A tryptophan sits in a loop of this bacterial toxin, next to a proline and a serine, and it is the most distinctive residue of the site we are looking at. Nearby are a short strand and a helix bearing leucine, methionine and threonine. The candidate binders are versions of a 64-residue helical minibinder, each made by changing the best design so far. All the structures and rankings here are computed, and no experiment backs them up.

The target sequence: MAEYQCTREEVQQFLNRVKALIPQKDKVTINISPWKGHKVNKTLTYMTETGIGLEDILNVLYKLQVCHYSYTADDRNIHFKGQQVWIFGLRKNIVDKDEDLYIKLKILTTEEDILLIMSFHPENPGCDEQRLQFPYKNTKEI

The starting binder: DEKVKEIFDKYYDELVEAVKSKEKERIFKEKLIEIIMKETGYNEDISRQLAKSMILDVKLEQNQ

In silico complex, binder last:
Amino acid sequence: MAEYQCTREEVQQFLNRVKALIPQKDKVTINISPWKGHKVNKTLTYMTETGIGLEDILNVLYKLQVCHYSYTADDRNIHFKGQQVWIFGLRKNIVDKDEDLYIKLKILTTEEDILLIMSFHPENPGCDEQRLQFPYKNTKEI
Amino acid sequence: DEKVKEIFDKYYDELVEAVKSKEKERIFKEKLIEIIMKETGYNEDISRQLAKSMILDVKLEQNQ
Repeated sequence: MAEYQCTREEVQQFLNRVKALIPQKDKVTINISPWKGHKVNKTLTYMTETGIGLEDILNVLYKLQVCHYSYTADDRNIHFKGQQVWIFGLRKNIVDKDEDLYIKLKILTTEEDILLIMSFHPENPGCDEQRLQFPYKNTKEI
Repeated sequence: DEKVKEIFDKYYDELVEAVKSKEKERIFKEKLIEIIMKETGYNEDISRQLAKSMILDVKLEQNQ
């Protein structure tokens, strides 16, 4: 998967599209299916362990800003080649615990736009995984 | 988890039929949510997201 940084303007445009879809819950799907050969879906696990639901996740997504952006990658899903996935990170208190969240989003552009939440779970900084980097972290937020 | 995969495999043919029209999809989605809740013990919110995820995956698969 080729990872790259989109411009501030491209990230803001993506976030605008995300925030327009959030109120339309029939156009939002959390991708938590275990049938794709994964033994553990981290988002499903996180939701079951914490009790958070779609509204909790959408509230966090609505607060994303350019400073939370990490990188974009080309989606290698055989069904939708050329689609992009967008990775964000945000430190947030969830159920009385501060978490560095790993958030992966995609907008499927078929007949109508669908917001697909690919990942929403704590960053796993152990072992060989690198922490997220934020190219626009010096952008002040409210 | 193993139970969610078992449900997907068991109802795969019904999922394929359900994604052929929006009306069939809507009806089966509600049935599938109840099935998931009963067999896994997950709450409605998580079960609804699982059902939507299964339906979307089959939709994308069948659109090939």

In the starting model, the binder's third helix makes most of the contact. Its Ile46, Gln49 and Leu50 lie against largely hydrophobic target side chains, while its Asp45, Lys52 and Ser53 hydrogen-bond to the target's backbone. From the binder's first helix, Val4 and Phe8 meet the target's Pro34 and Trp35. Two binder loop residues also take part: Tyr42 rests on the target's Thr48, and Gln64 reaches the target's His79.

What happens if we change the binder's glutamine 64 to serine? The ranking stays about the same. At the tip of the chain, glutamine hydrogen-bonds to the target's His79 and leans against it, whereas the shorter serine only grazes it. Binder Gln49 and Lys52 pick up contacts with target Ile32 and Thr29, which may compensate, or the terminal bond may simply be worth little. The starting design stays.

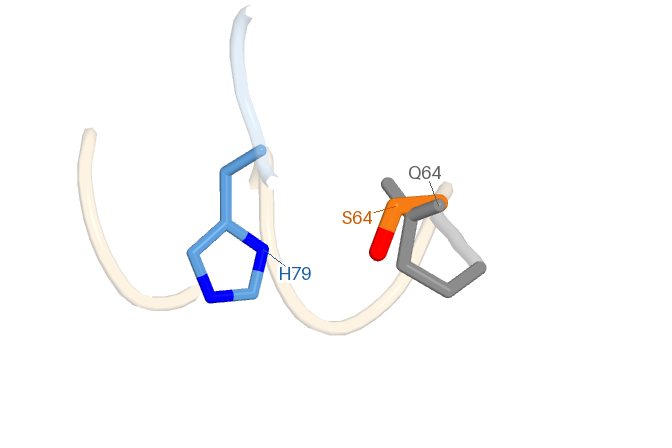
Binder glutamine 64 to serine beside target His79, with the old side chain in gray, the new one in orange and the target's residues in blue. The close-ups each come from a single predicted structure, whose polar contacts are dashed; the text counts only contacts that most of the models share.

How about glutamine 49 to lysine, in the third helix? This candidate ranks far lower. The binder's glutamine lies against the target's Ile30 and Leu54, and with lysine the calculation cannot settle on a reliable binding arrangement. That leaves no new contacts to inspect, but a plausible reading is that these greasy neighbors accept a neutral amide much more readily than a positive charge.

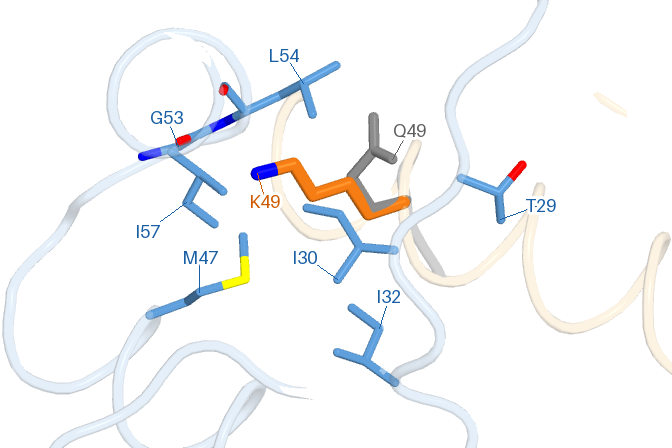
Binder glutamine 49 to lysine, laid onto the earlier design's pose, among target residues including Ile30, Ile32, Met47 and Leu54.

Further along that helix, what does leucine 56 to lysine do? It leaves the ranking essentially where it was. Leucine sits against the target's Thr29. Lysine keeps that contact, reaches the target's Leu116 and hydrogen-bonds to its Asn31. The long carbon chain can probably stand in for leucine while the charged tip finds a polar partner, but the extra contacts bring no net gain, so leucine stays.

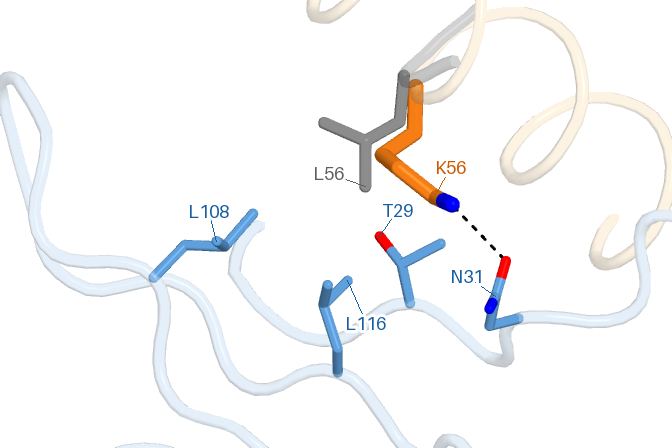
Binder leucine 56 to lysine, with target Thr29, Asn31, Leu108 and Leu116.

In the first helix, how does phenylalanine 8 to lysine fare? The calculation favors it, and it becomes the best design so far. Phenylalanine lies against the target's Trp35. Lysine instead hydrogen-bonds to the target's Ser33 and runs alongside Pro34. A flexible chain ending in a hydrogen-bond donor seems to suit this loop better than a rigid ring does. The candidates that follow all carry Lys8.

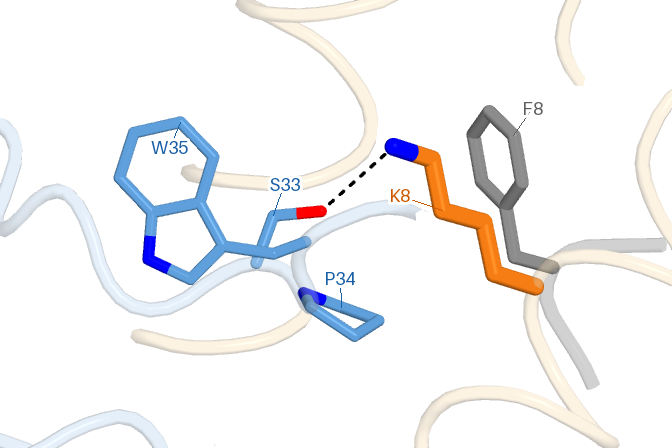
Binder phenylalanine 8 to lysine, with target Ser33, Pro34 and Trp35.

Turning to the loop before the third helix, what about tyrosine 42 to leucine? The candidate ranks lower. The binder's tyrosine rests on Thr48 in the target's helix, and leucine hardly reaches that residue. Both side chains offer nonpolar surface, so the difference probably lies in the length and flat face of the ring.

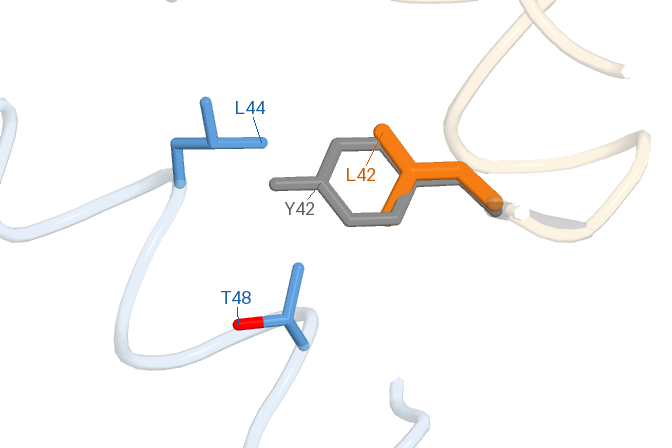
Binder tyrosine 42 to leucine, with target Leu44 and Thr48.

What comes of changing lysine 52 to tyrosine? This change is disfavored. The binder's lysine hydrogen-bonds to the backbone of the target's Lys25 and Val28, as suits an amino group facing carbonyl oxygens. Tyrosine gives up those bonds and settles on the target's Thr29.

There are shifts elsewhere too. Binder Gln49 loses target Leu54, and binder Lys8 leaves Ser33 and Pro34 as the first helix moves against the target's Trp35. The lost backbone bonds are a likely cause of the drop, though perhaps not the only one.

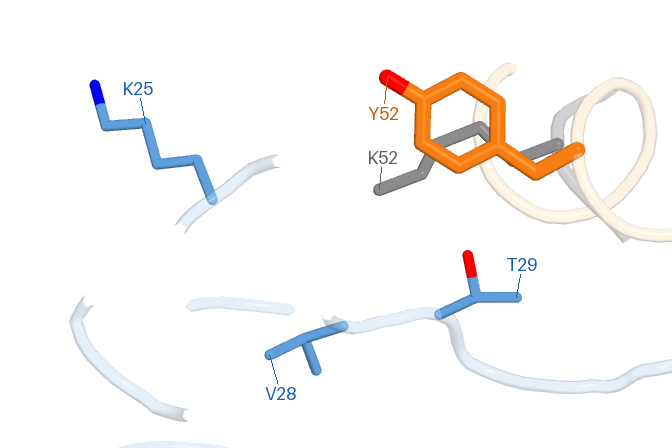
Binder lysine 52 to tyrosine, with target Lys25, Val28 and Thr29.

And if we change tyrosine 42 to asparagine? The ranking falls a long way. Like leucine, asparagine makes only glancing contact with the target's Thr48, and it also has little nonpolar surface to offer. In addition, binder Lys5 and Lys8 let go of the target's Pro34 in favor of Trp35, and Lys8 loses its bond to Ser33. These combined losses may explain why it fares worse than leucine.

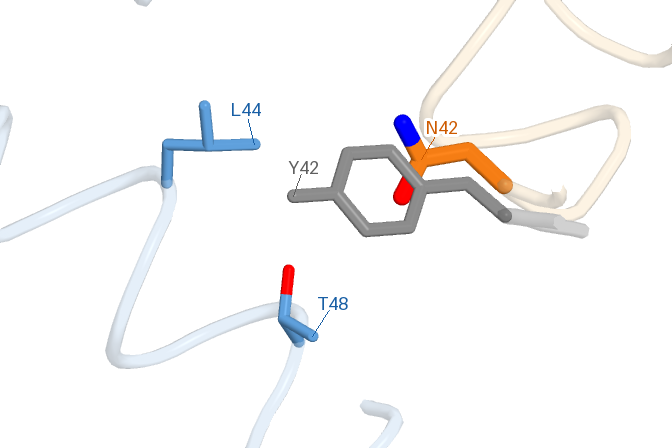
Binder tyrosine 42 to asparagine, with target Leu44 and Thr48.

What is the effect of aspartate 45 to asparagine, early in the third helix? The calculation strongly disfavors it. Aspartate nestles against the target's Gly53, while asparagine holds no lasting contact with the target, and binder Lys8 also slips off target Pro34. The two side chains are almost the same shape, which points to charge. A carboxylate is well suited to exposed backbone NH groups, and in the starting model this one bonds to the backbone of target Leu54.

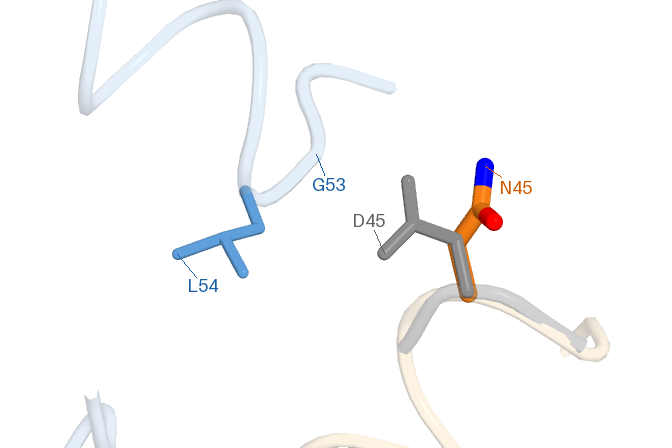
Binder aspartate 45 to asparagine, with target Gly53 and Leu54.

Where does leucine 50 to tryptophan land? Far below the best design so far. Leucine, in the middle of the binder's contact face, fits against the target's Ile32 and Leu44. With tryptophan, no trustworthy model of the complex emerges. The double ring is presumably too bulky for the space, however hydrophobic its surroundings.

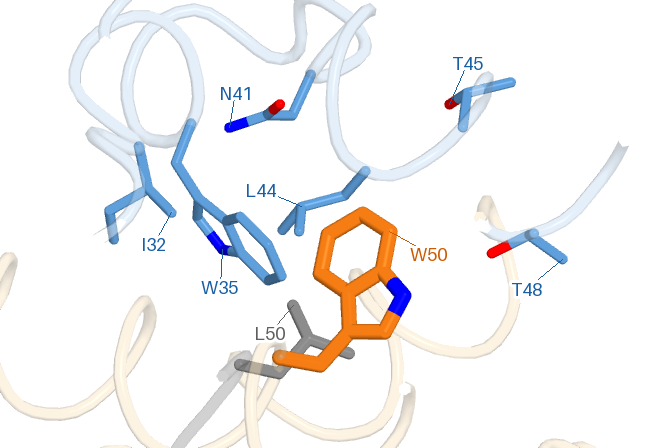
Binder leucine 50 to tryptophan, with target residues including Ile32, Trp35, Leu44 and Thr48.

How does the calculation treat aspartate 57 to valine? It ranks this candidate lower. In the best design so far, this third-helix aspartate hydrogen-bonds to the target's Ser33. Valine cannot do so and lies against the target's Trp35 instead. Binder Met54 and Leu60 gain contacts with the same loop, but binder Lys5 and Lys8 lose Pro34, and Lys8 also loses Ser33. The added hydrophobic contact apparently fails to pay for the disturbed arrangement.

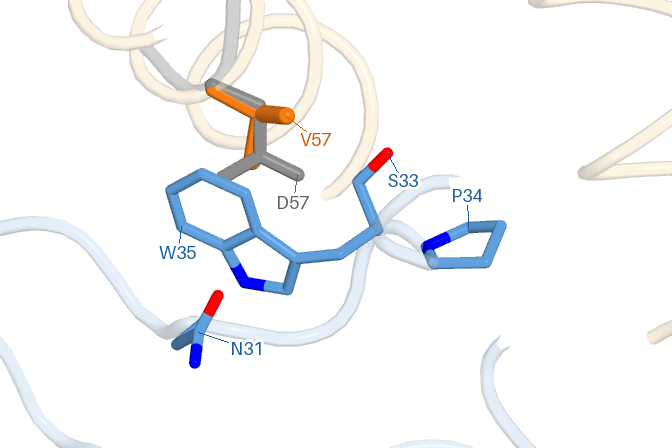
Binder aspartate 57 to valine, with target Asn31, Ser33, Pro34 and Trp35.

With Lys8 now in place, what does glutamine 64 to serine do? Once again the ranking hardly moves. Here glutamine simply rests on the target's His79, and serine has no stable partner on the target. Similar outcomes in both backgrounds suggest that the binder's last residue contributes little.

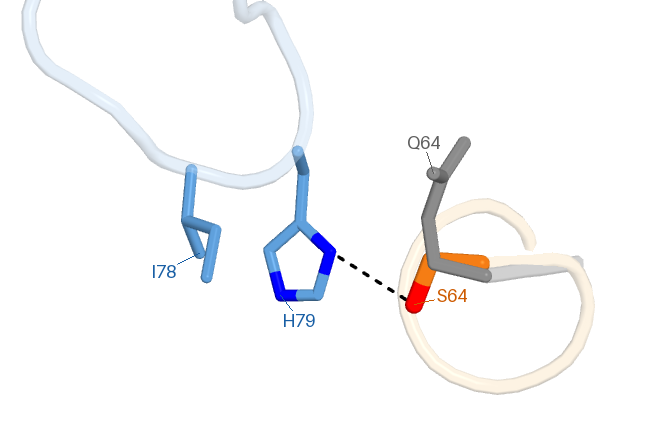
Binder glutamine 64 to serine, with target Ile78 and His79.

What about leucine 50 to tyrosine? It is heavily disfavored. Leucine's fit against the target's Ile32 and Leu44 gives way to a complex that the calculation cannot place with confidence. Tyrosine is smaller than tryptophan, but it is still long and rigid, and it probably crowds the same space while bringing a hydroxyl among nonpolar neighbors.

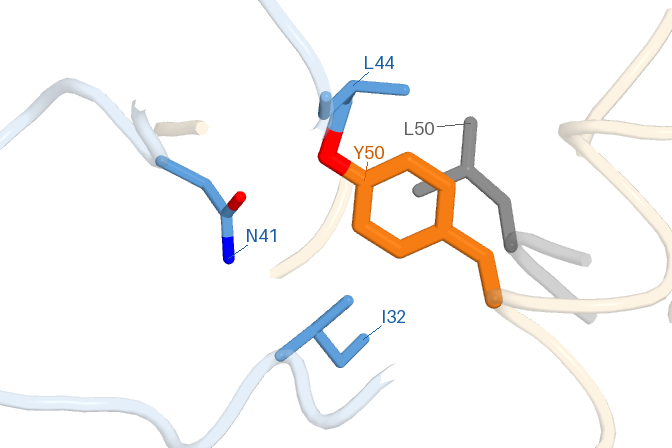
Binder leucine 50 to tyrosine, with target Ile32, Asn41 and Leu44.

Back in the first helix, how does lysine 5 to glycine compare? The two rank about level. Lysine lies against the target's Pro34 and His38, while glycine, with no side chain, just brushes Pro34. This lysine's contacts therefore seem to add little, and with nothing gained the change is not kept.

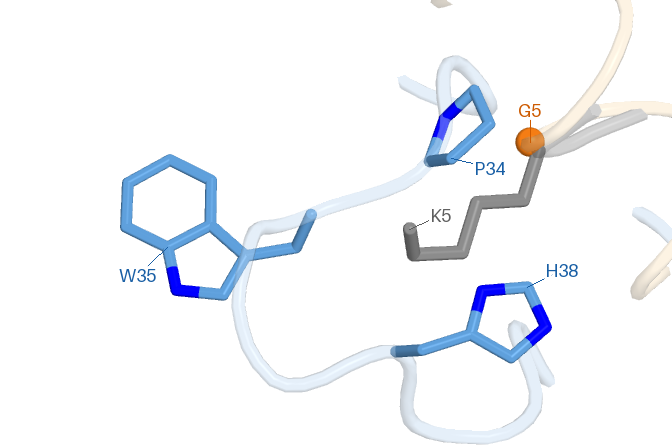
Binder lysine 5 to glycine, with target Pro34, Trp35 and His38.

What happens with aspartate 45 to glutamine? This one ranks lower. Aspartate's close contact with the target's Gly53 becomes a light touch on Ile52, Gly53 and Leu54, and binder Lys8 again loses target Pro34. The longer amide retains a little contact, which may be why it suffers less than asparagine. Both results fit a preference for the negative charge.

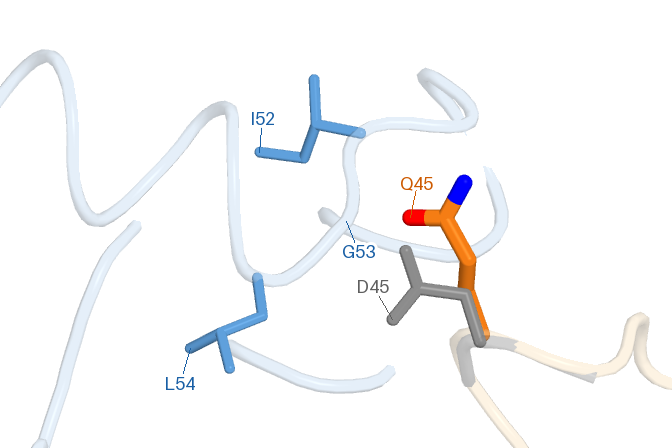
Binder aspartate 45 to glutamine, with target Ile52, Gly53 and Leu54.

Near the end of the third helix, what does leucine 60 to alanine do? It makes no clear difference to the ranking. Leucine sits on the target's Phe80, whereas alanine only skims His79. The binder's first helix also shifts from target Pro34 toward Trp35, and Lys8 loses its bond to Ser33. The contacts do not explain why these losses are tolerated, and they caution against blaming that shift alone for the drops in other candidates. Leucine stays.

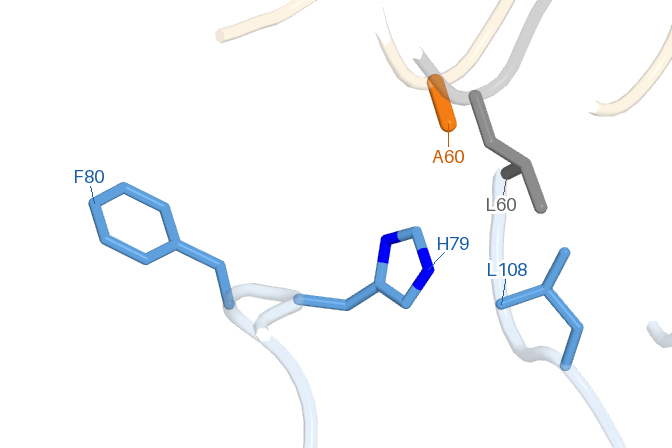
Binder leucine 60 to alanine, with target His79, Phe80 and Leu108.

How does leucine 50 to alanine turn out? It is disfavored, though less severely than the aromatic changes. Alanine keeps the contact with the target's Ile32 but falls short of Leu44, which binder Tyr42 now touches. Binder Lys8 and Ser53 both lose their hydrogen bonds to target Ser33. Leaving this space underfilled appears to loosen the neighboring contacts, while overfilling it seems to upset the whole complex.

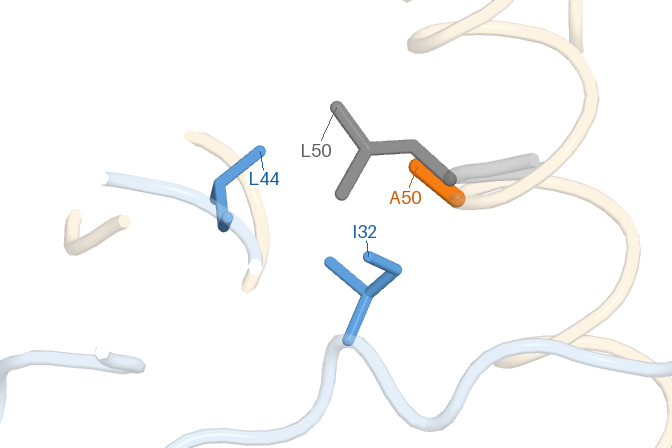
Binder leucine 50 to alanine, with target Ile32 and Leu44.

What does lysine 5 to tryptophan bring? The candidate ranks higher and takes over as the best design so far. Where lysine meets the target's Pro34 and His38, tryptophan spreads across Pro34, Trp35 and Lys36. Binder Met54 also gains contact with Pro34, and binder Asp57 now rests on target Ser33 without its hydrogen bond. Since glycine does about as well as lysine here, the gain probably comes from the broad ring, a natural partner for proline and other flat surfaces.

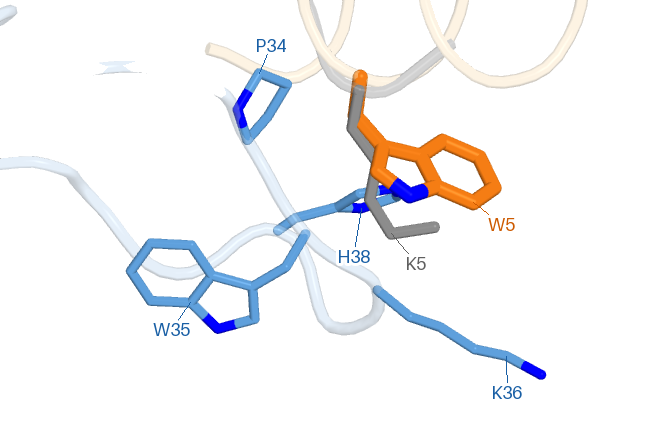
Binder lysine 5 to tryptophan, with target Pro34, Trp35, Lys36 and His38.

With Trp5 and Lys8 both present, how does tyrosine 42 to valine fare? The calculation ranks it lower. Tyrosine lies firmly on the target's Thr48, and the short, branched valine scarcely meets it. As with leucine and asparagine, the smaller side chain seems unable to span the gap, so tyrosine stays.

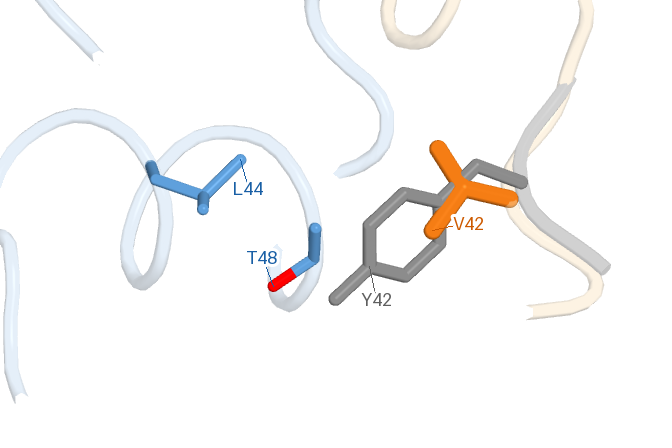
Binder tyrosine 42 to valine, with target Leu44 and Thr48.

The best design overall carries two changes, phenylalanine 8 to lysine and lysine 5 to tryptophan. It ranks far higher than the start, and its interface is predicted with confidence.

Its sequence: DEKVWEIKDKYYDELVEAVKSKEKERIFKEKLIEIIMKETGYNEDISRQLAKSMILDVKLEQNQ

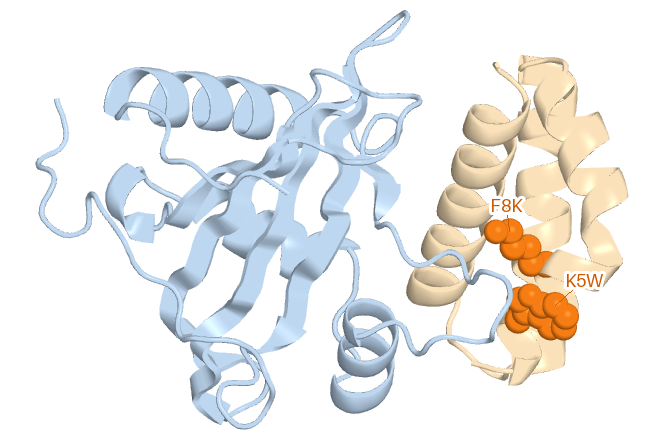
The whole final complex, with the target in pale blue, the binder in pale orange and the side chains that differ from the start as orange spheres.

So what does this target want from a binder? Along the third helix, the predictions favor a medium-sized hydrophobic side chain at binder position 50, leucine against the target's Ile32 and Leu44, and neutral glutamine at 49 against Ile30 and Leu54. They favor charged residues where the target offers backbone: Asp45 by the target's Gly53 and Leu54, and Lys52 by its Lys25 and Val28. Binder Ile46 and Ser53 also sit in this central region, though neither is varied here.

On either side, the calculation prefers a tyrosine at binder position 42 to reach the target's Thr48, and a combination suited to the target's tryptophan loop: a broad aromatic at 5, a long hydrogen-bond donor at 8 and aspartate over valine at 57. Binder positions 56, 60 and 64 tolerate the changes tried.

The predictions advise against aromatic bulk or alanine at binder position 50, lysine at 49, a neutral amide at 45, tyrosine at 52 and smaller side chains at 42.